# Mutating a nanobody against a Paenibacillus EFTu/EF1A C-terminal domain-containing protein

This site asks a binder to solve two chemical problems at once. Its loops and strands put hydrophobic side chains beside charged groups and exposed backbone, so covering the greasy parts risks stripping water from polar atoms that then need new partners. The target is a translation elongation factor EFTu/EF1A C-terminal domain-containing protein from Paenibacillus, possibly just one domain of it, and the binder is a 118-residue nanobody.

Target sequence: MKTVGTVKIYFLTADEGGQSIIPVGNFSIPIIFEEDRELINGLWSAVIEFHKSPNTQRDTTADLYLLFHEKEEAPNHLIKPGMKFELTTNRVIAKGIIETSKNK

Starting nanobody: QVQLQESGGGLVQAGGSLRLSCTTSGFTFSINRVSWFRQAPGEEREFVGRIIKVLGTTRYADSVKGRFTISRDNAKNTFYLQMNSLKTEDTAVYYCAAYYVDERDAYWGQGTQVTVSS

Modelled complex:
């Protein structure tokens, strides 16, 4: 069973600390959930699947789920309405919010 | 094989300083977080502080805030716990724990003893 969030994402500009080029295709990237900034549940990779592909906007919408969602310890419960999050590499490149979630 | 080794412990007078090291080896993965814990005899293991590598942020237990600082040396795969203004209450075995991306469970070192005398 897989928890999938519908999310709004804003990709930070280079001046804001993000990237000058935004992702155009689906990708995976570590996610930090606002309610678990201490990473008590660990740091997990999220899959981002854009609703409009190719993506051309910094403000966009997507489906989001954990790459290894099948692992027992994966924090699928954090994919819930109202959860804010950051997408990160060696630095934060995007911020977002989960609007809805569904199992499967 | 992933291994962590703490070092730098010893006997120090109250008010003194020590720097602990956590050296990581056998790592072919990205470490996302390093935490320090301590355990005094007969007590449960207590959180001391952590550094989140990707964010560069630190957080400390209230009992050590302002006295302890966590840092890292990327070139040496080493994390440090700088302990200043030591108190007898800081006497404990200190452990480091490292966490990887897409894993919850930490890898632990064997610990290093810190003894603070009055």
């Amino acid at each position: 069973m897989k928890t999938v969030g519908t999310v709004k994402i804003y990709f930070l500009t280079a001046d804001e600390g993000g990237q000058s080029i935004i992702p155009v295709g689906n990708f995976s990237i570590p996610i930090i959930f606002e309610e678990d900034r201490e990473l008590i549940n660990g740091l997990w990779s999220a899959v981002i699947e854009f609703h409009k592909s190719p993506n051309t906007q910094r403000d966009t919408t997507a489906d989001l789920y954990l790459l290894f969602h099948e692992k027992e310890e994966a924090p699928n419960h954090l994919i819930k309405p109202g959860m804010k999050f950051e997408l990160t590499t060696n630095r934060v490149i995007a911020k977002g919010i989960i609007e809805t979630s569904k199992n499967k | 094989q992933v291994q962590l080794q703490e070092s730098g412990g010893g006997l120090v007078q109250a008010g003194g300083s020590l720097r602990l090291s956590c050296t990581t080896s056998g790592f072919t993965f990205s470490i996302n977080r390093v935490s320090w814990f301590r355990q005094a005899p007969g007590e449960e293991r207590e959180f001391v502080g952590r550094i989140i590598k990707v964010l560069g942020t630190t957080r400390y237990a209230d009992s050590v805030k302002g006295r302890f600082t966590i840092s890292r040396d990327n070139a040496k795969n080493t994390f440090y716990l700088q302990m200043n203004s030591l108190k007898t209450e800081d006497t404990a075995v200190y452990y480091c724990a490292a966490y990887y991306v897409d894993e919850r469970d930490a890898y632990w070192g064997q610990g290093t003893q810190v003894t603070v005398s009055s």

All structures and effects on binding here are computed predictions, not measurements. Numbering is sequential along each chain and follows no antibody scheme. Each candidate is compared with the parent sequence, meaning the best design so far.

## R50I

In the starting nanobody, R50 of CDR2 forms a salt bridge with target E38. The R50I variant is predicted to engage the target less strongly than the parent sequence. No reliable pose emerges, but isoleucine cannot pair with a carboxylate, so the missing bridge is the likely cost.

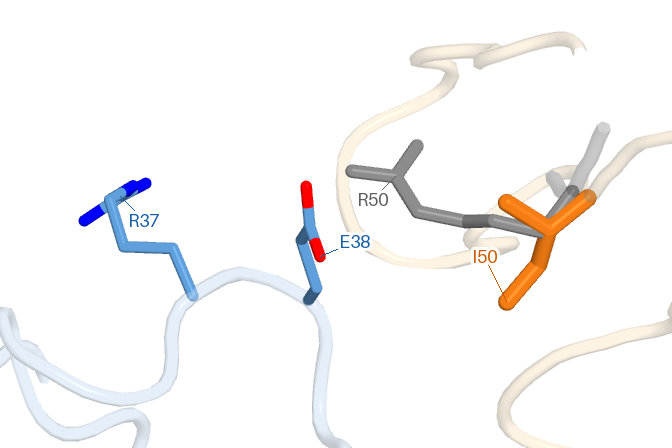
R50I beside target R37 and E38, with the old side chain gray, the new one orange and target residues blue. The close-ups each come from a single predicted structure, whose polar contacts are dashed; a bond that most other predictions lack is treated as absent in the text.

## R33N/R50Y/V54W/V101Q

Besides R50, this candidate replaces CDR1's R33, which hydrogen-bonds to the backbone of target E38 and L39; CDR2's V54, which rests against target T88 and N90; and CDR3's V101, which touches target L43. The binder bearing these mutations is expected to engage far less tightly than the parent. It cannot be placed with confidence, and no single mutation can be blamed.

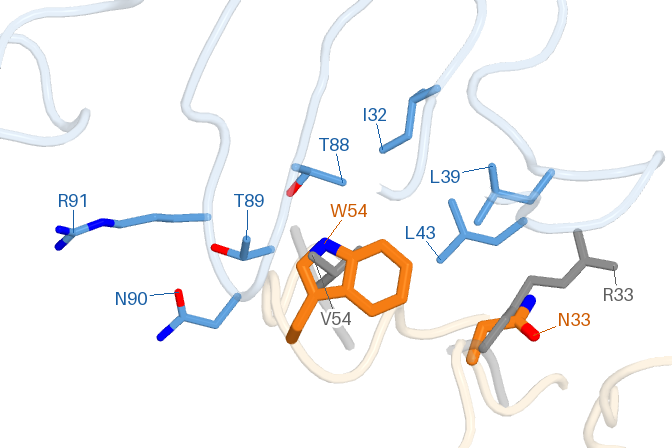
V54W and R33N laid onto the parent's pose, near target L39, L43, T88 and N90.

## V54E

Here V54 alone changes, putting a carboxylate where valine meets target T88 and N90. The predicted outcome is a large loss of affinity. The pose is uncertain, though partly burying a charge at a packing position would plausibly be expensive.

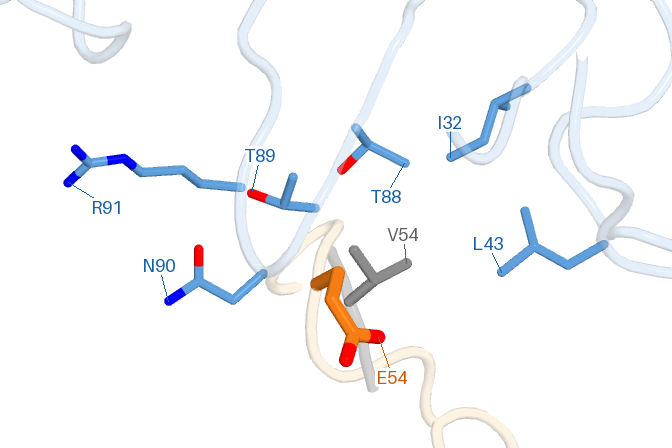
V54E laid onto the parent's pose, near target T88, T89, N90 and R91.

## D102K

D102 in CDR3 is heavily connected. Its backbone hydrogen-bonds to the backbone of target L43 and to target K71, and it also bonds to the side chain and backbone of target S45 while lying against W44 and F68. The D102K variant is modelled as engaging far less strongly than the parent, with no dependable pose. Reversing the charge probably dismantles the bonding around S45.

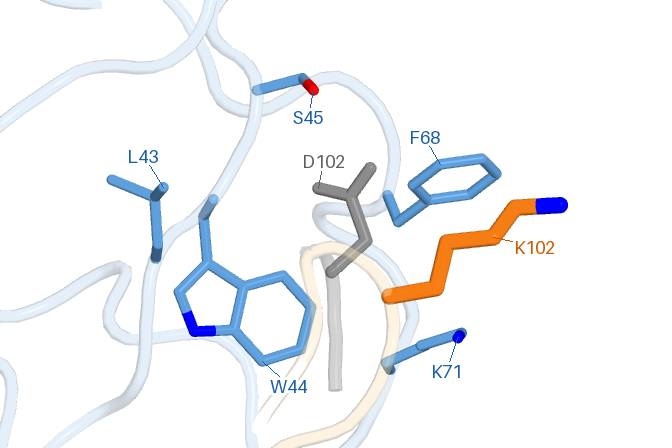
D102K laid onto the parent's pose, with target L43, W44, S45, F68 and K71.

## D102E

Glutamate keeps the charge that D102 presents to target S45 and adds one methylene. The binder bearing D102E is predicted to hold the target far less tightly than the parent. Its placement is unresolved, but charge alone appears insufficient: the carboxylate probably has to sit at aspartate's distance from the backbone.

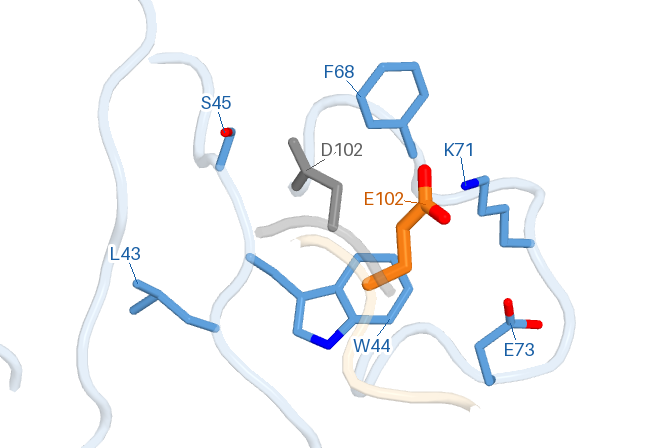
D102E laid onto the parent's pose, near target W44, S45, K71 and E73.

## R33K/R50V/L55W/D102N

This candidate alters R33 and R50, both directed at the target's E38 loop, enlarges CDR2's L55, which touches target I32, and turns D102 into an amide beside target S45. The prediction is a loss of affinity. There is no trustworthy pose, and the effects cannot be separated, although removing R50 is already unfavorable in R50I.

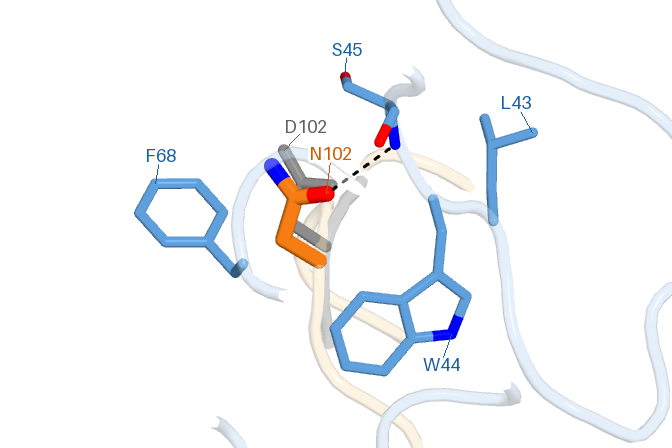
D102N with target L43, W44, S45 and F68.

## D102S

Serine offers a small hydroxyl where D102 bonds to target S45 and lies against W44 and F68. The D102S variant is computed to engage far less strongly than the parent. No convincing complex results; serine is presumably too short, and too weak an acceptor, to stand in for the carboxylate.

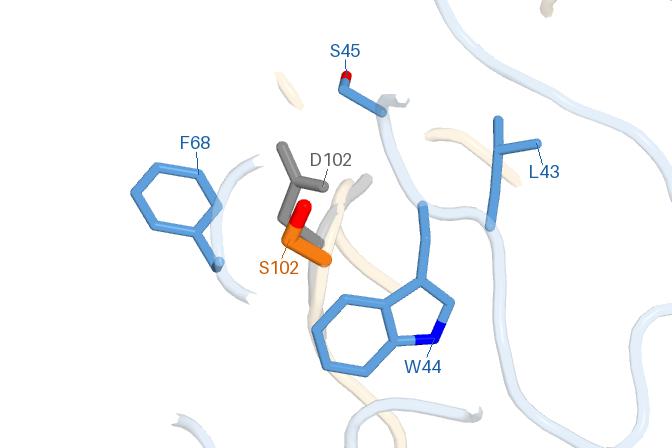
D102S with target L43, W44, S45 and F68.

## R33W/R59N/V101N/D102L

R59 in CDR2, like R50, forms a salt bridge with target E38. It changes here together with R33 at the same target loop, V101 at target L43 and D102 at target S45. This binder is expected to engage far less tightly than the parent, and its pose is undetermined. Losing D102 could suffice, judging by the single mutations, but the others may contribute.

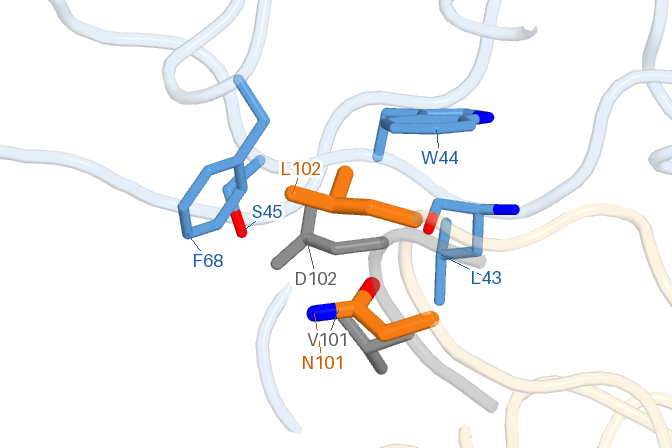
D102L and V101N laid onto the parent's pose, with target L43, W44, S45 and F68.

## A106P

A106 lies in CDR3 and makes no persistent contact with the target. For A106P, the predicted outcome is a gain of affinity. Proline makes no persistent contact either, so the contacts do not explain the result. Its ring restricts the backbone and might hold CDR3 in a useful shape. A106P is carried into the parent sequence.

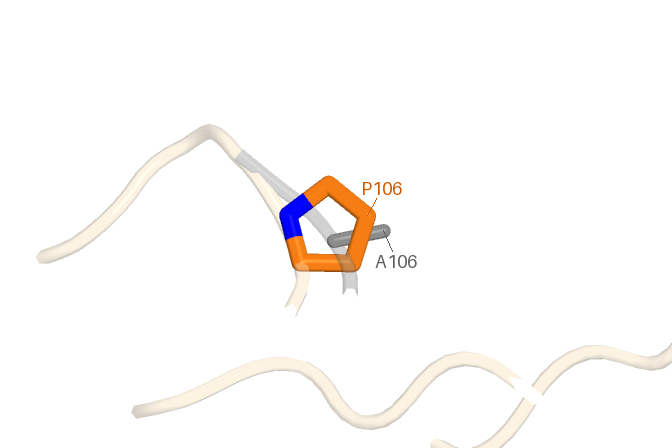
A106P, with no target residue close enough to be drawn.

## N32Y

N32 in CDR1 sets a small polar side chain against target L43. The N32Y variant is predicted to engage more strongly than the A106P parent. Tyrosine reaches target L39 and G42 as well as L43, and binder V54 now touches L43 too. A broad ring probably suits this patch because it can cover the leucines and approach the backbone at glycine. The parent now carries N32Y/A106P.

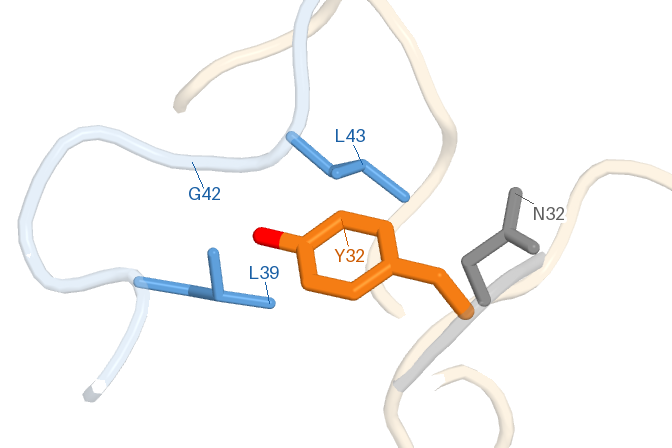
N32Y with target L39, G42 and L43.

## V54H

In this parent, V54 sits against target L43 and T88. The binder bearing V54H is modelled as engaging less tightly. Histidine keeps L43 but trades T88 for T89, suggesting that a larger, more polar side chain fits this spot less well than compact valine.

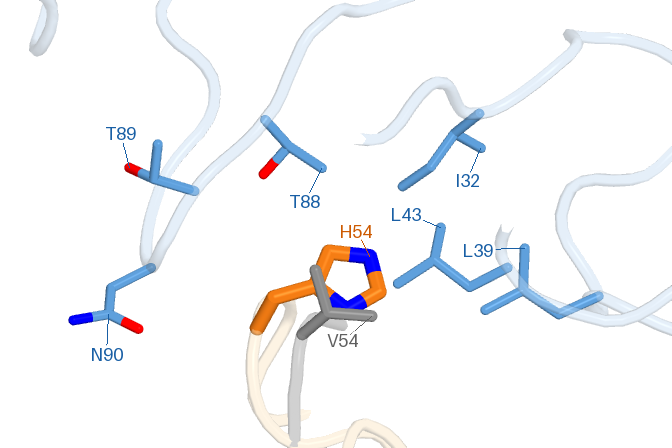
V54H near target L43, T88, T89 and N90.

## D102R

Arginine brings a long, cationic side chain to D102's position against target L43, W44 and S45. The prediction is a large loss of affinity, without a credible pose. As with lysine, glutamate and serine, the likely trouble is that it cannot match aspartate's combination of length and charge.

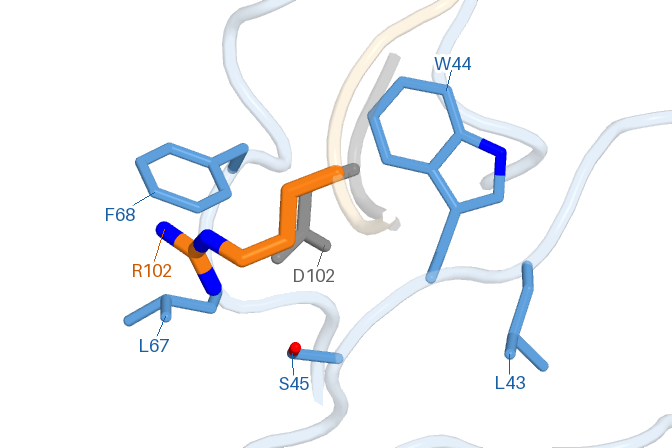
D102R laid onto the parent's pose, with target L43, W44, S45, L67 and F68.

## R59K

This mutation keeps a positive charge where R59 pairs with target E38. The R59K variant is expected to engage about as strongly as the parent. Lysine has no lasting target contact, so this bridge seems dispensable, perhaps because binder R50 also pairs with E38. The parent keeps R59.

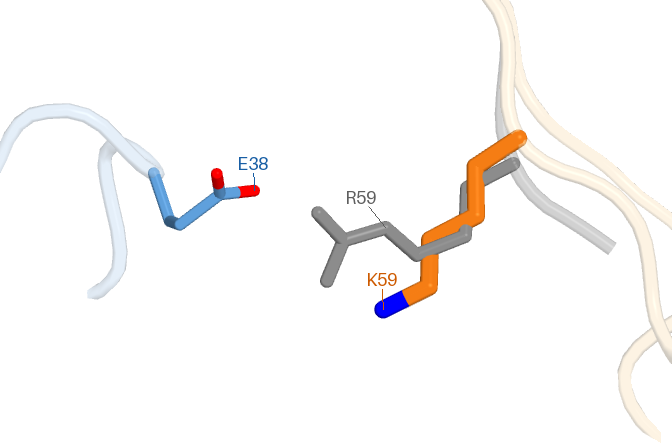
R59K with target E38.

## R50Y

Tyrosine replaces R50, the other salt-bridge partner of target E38. The binder bearing R50Y is predicted to engage less tightly than the parent. Tyrosine only grazes E38. Binder I52 picks up target E38 and L39, and binder L55 picks up I32, while V54 loses target L43. The added packing apparently cannot replace the charge pair, consistent with R50I.

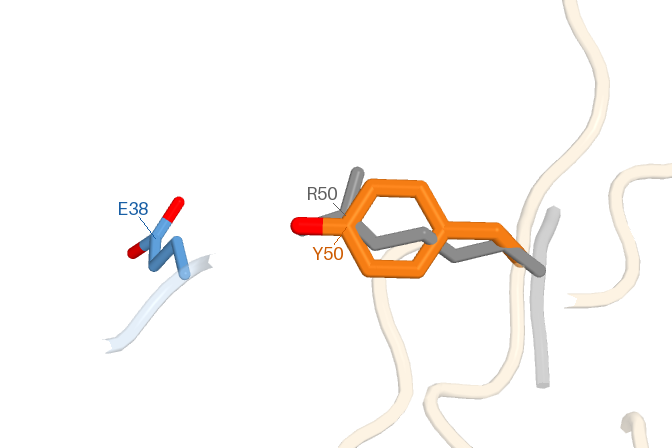
R50Y with target E38.

## R33I

In the current parent, R33 only brushes target E38 and L39. For R33I, the computed outcome is a large loss of affinity. Isoleucine settles against L39 and the pose shifts: binder V54 exchanges target L43 for N90, and binder V101 reaches target P30. Position 33 may therefore matter more for orienting the nanobody than its light contacts suggest.

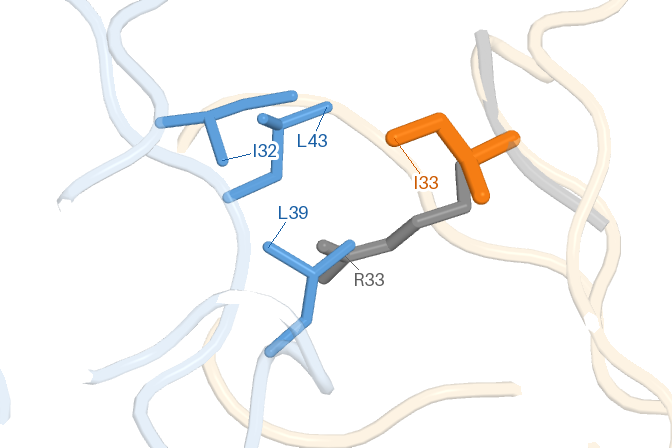
R33I with the parent laid onto the new pose, near target I32, L39 and L43.

## R33Y

An aromatic ring now takes R33's place at the edge of target E38 and L39. The R33Y variant is predicted to engage far less strongly than the parent and has no well-defined pose. Together with R33I, this suggests a preference for a flexible, positively charged side chain near the acidic loop.

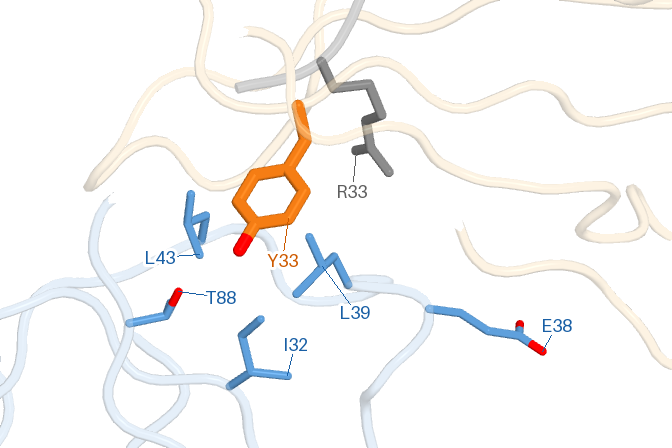
R33Y near target I32, E38, L39 and L43.

## Y32V

Y32 covers target L39, G42 and L43, and valine offers a smaller hydrophobic surface. The binder bearing Y32V is expected to engage far less tightly than the parent. Valine retains only L43. Binder V54 loses that same leucine, although I52 and L55 gain target E38 and I32, respectively. Since asparagine also reaches only L43, tyrosine's advantage probably lies in its span.

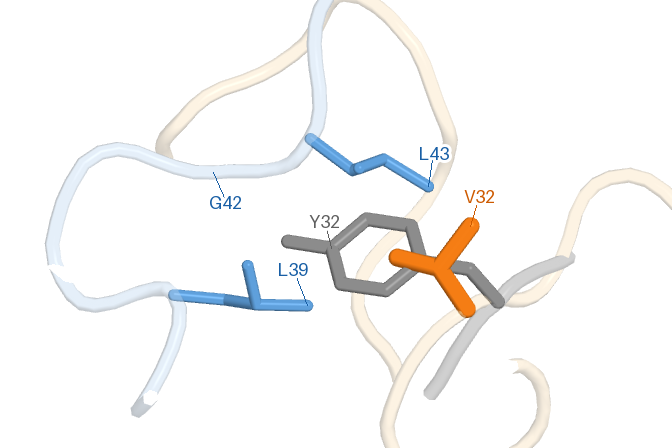
Y32V with target L39, G42 and L43.

## S30R/R33K/V101I/R104P

In CDR1, S30 has no stable target contact and R33 skims target E38 and L39. In CDR3, V101 touches target L43 and R104 lies against target E73. The predicted outcome of changing all four is a gain of affinity, and they are carried forward.

R30 still has no stable contact, K33 skims the same residues, and P104 stays against E73. I101 spans target P30 and L43. Binder I52 gains target E38 and L39, while V54 trades target L43 for R91. Isoleucine's extra reach and a stiffer CDR3 are plausible contributors, but no mutation here is tested alone.

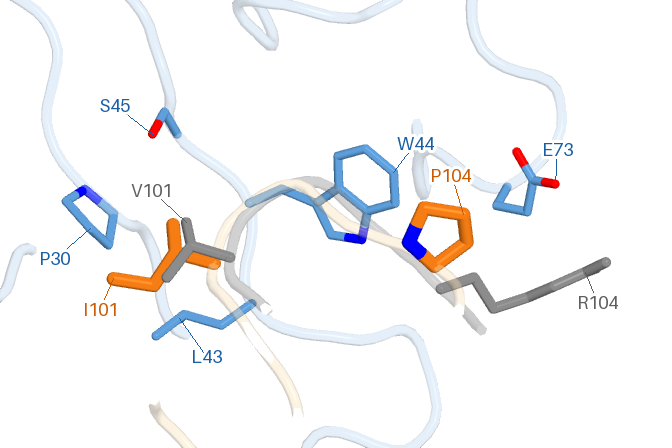
V101I and R104P with target P30, L43, W44, S45 and E73.

## What this target wants from a binder

The best design is S30R/N32Y/R33K/V101I/R104P/A106P. It is predicted to bind far better than the starting nanobody, and its interface is modelled with confidence.

Final sequence: QVQLQESGGGLVQAGGSLRLSCTTSGFTFRIYKVSWFRQAPGEEREFVGRIIKVLGTTRYADSVKGRFTISRDNAKNTFYLQMNSLKTEDTAVYYCAAYYIDEPDPYWGQGTQVTVSS

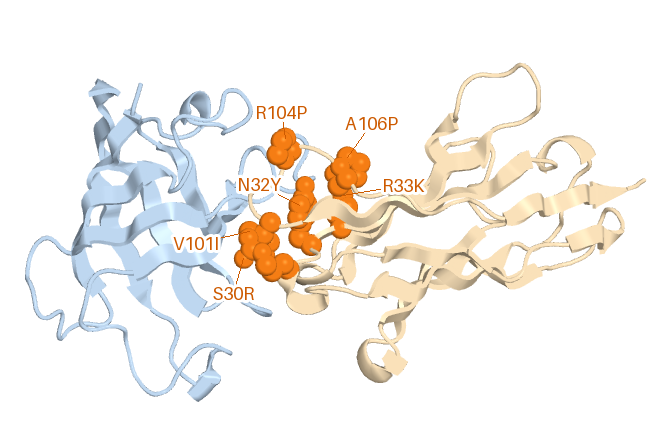
The final complex, with the target pale blue, the binder pale orange and side chains that differ from the start as orange spheres.

The predictions favor precise polar anchors flanked by hydrophobic cover. Binder position 102 wants aspartate, bonded to target S45 and the L43 backbone and nestled against W44 and F68. Position 50 favors arginine paired with target E38, whereas position 59 accepts lysine. Position 32 favors tyrosine, broad enough to cover target L39, G42 and L43.

Around these, the predictions favor compact valine at binder position 54 and arginine at 33, with lysine there acceptable in the final combination. Proline helps at 106 despite having no steady contact, while R30, I101 and P104 are supported only as part of a group. Binder I52 and L55 supply further packing, though neither is tested alone.

The changes to avoid, on these predictions, are replacing D102, even with glutamate, removing the charge at 50, shrinking Y32, putting isoleucine or tyrosine at 33, and placing a charged or larger polar side chain at 54.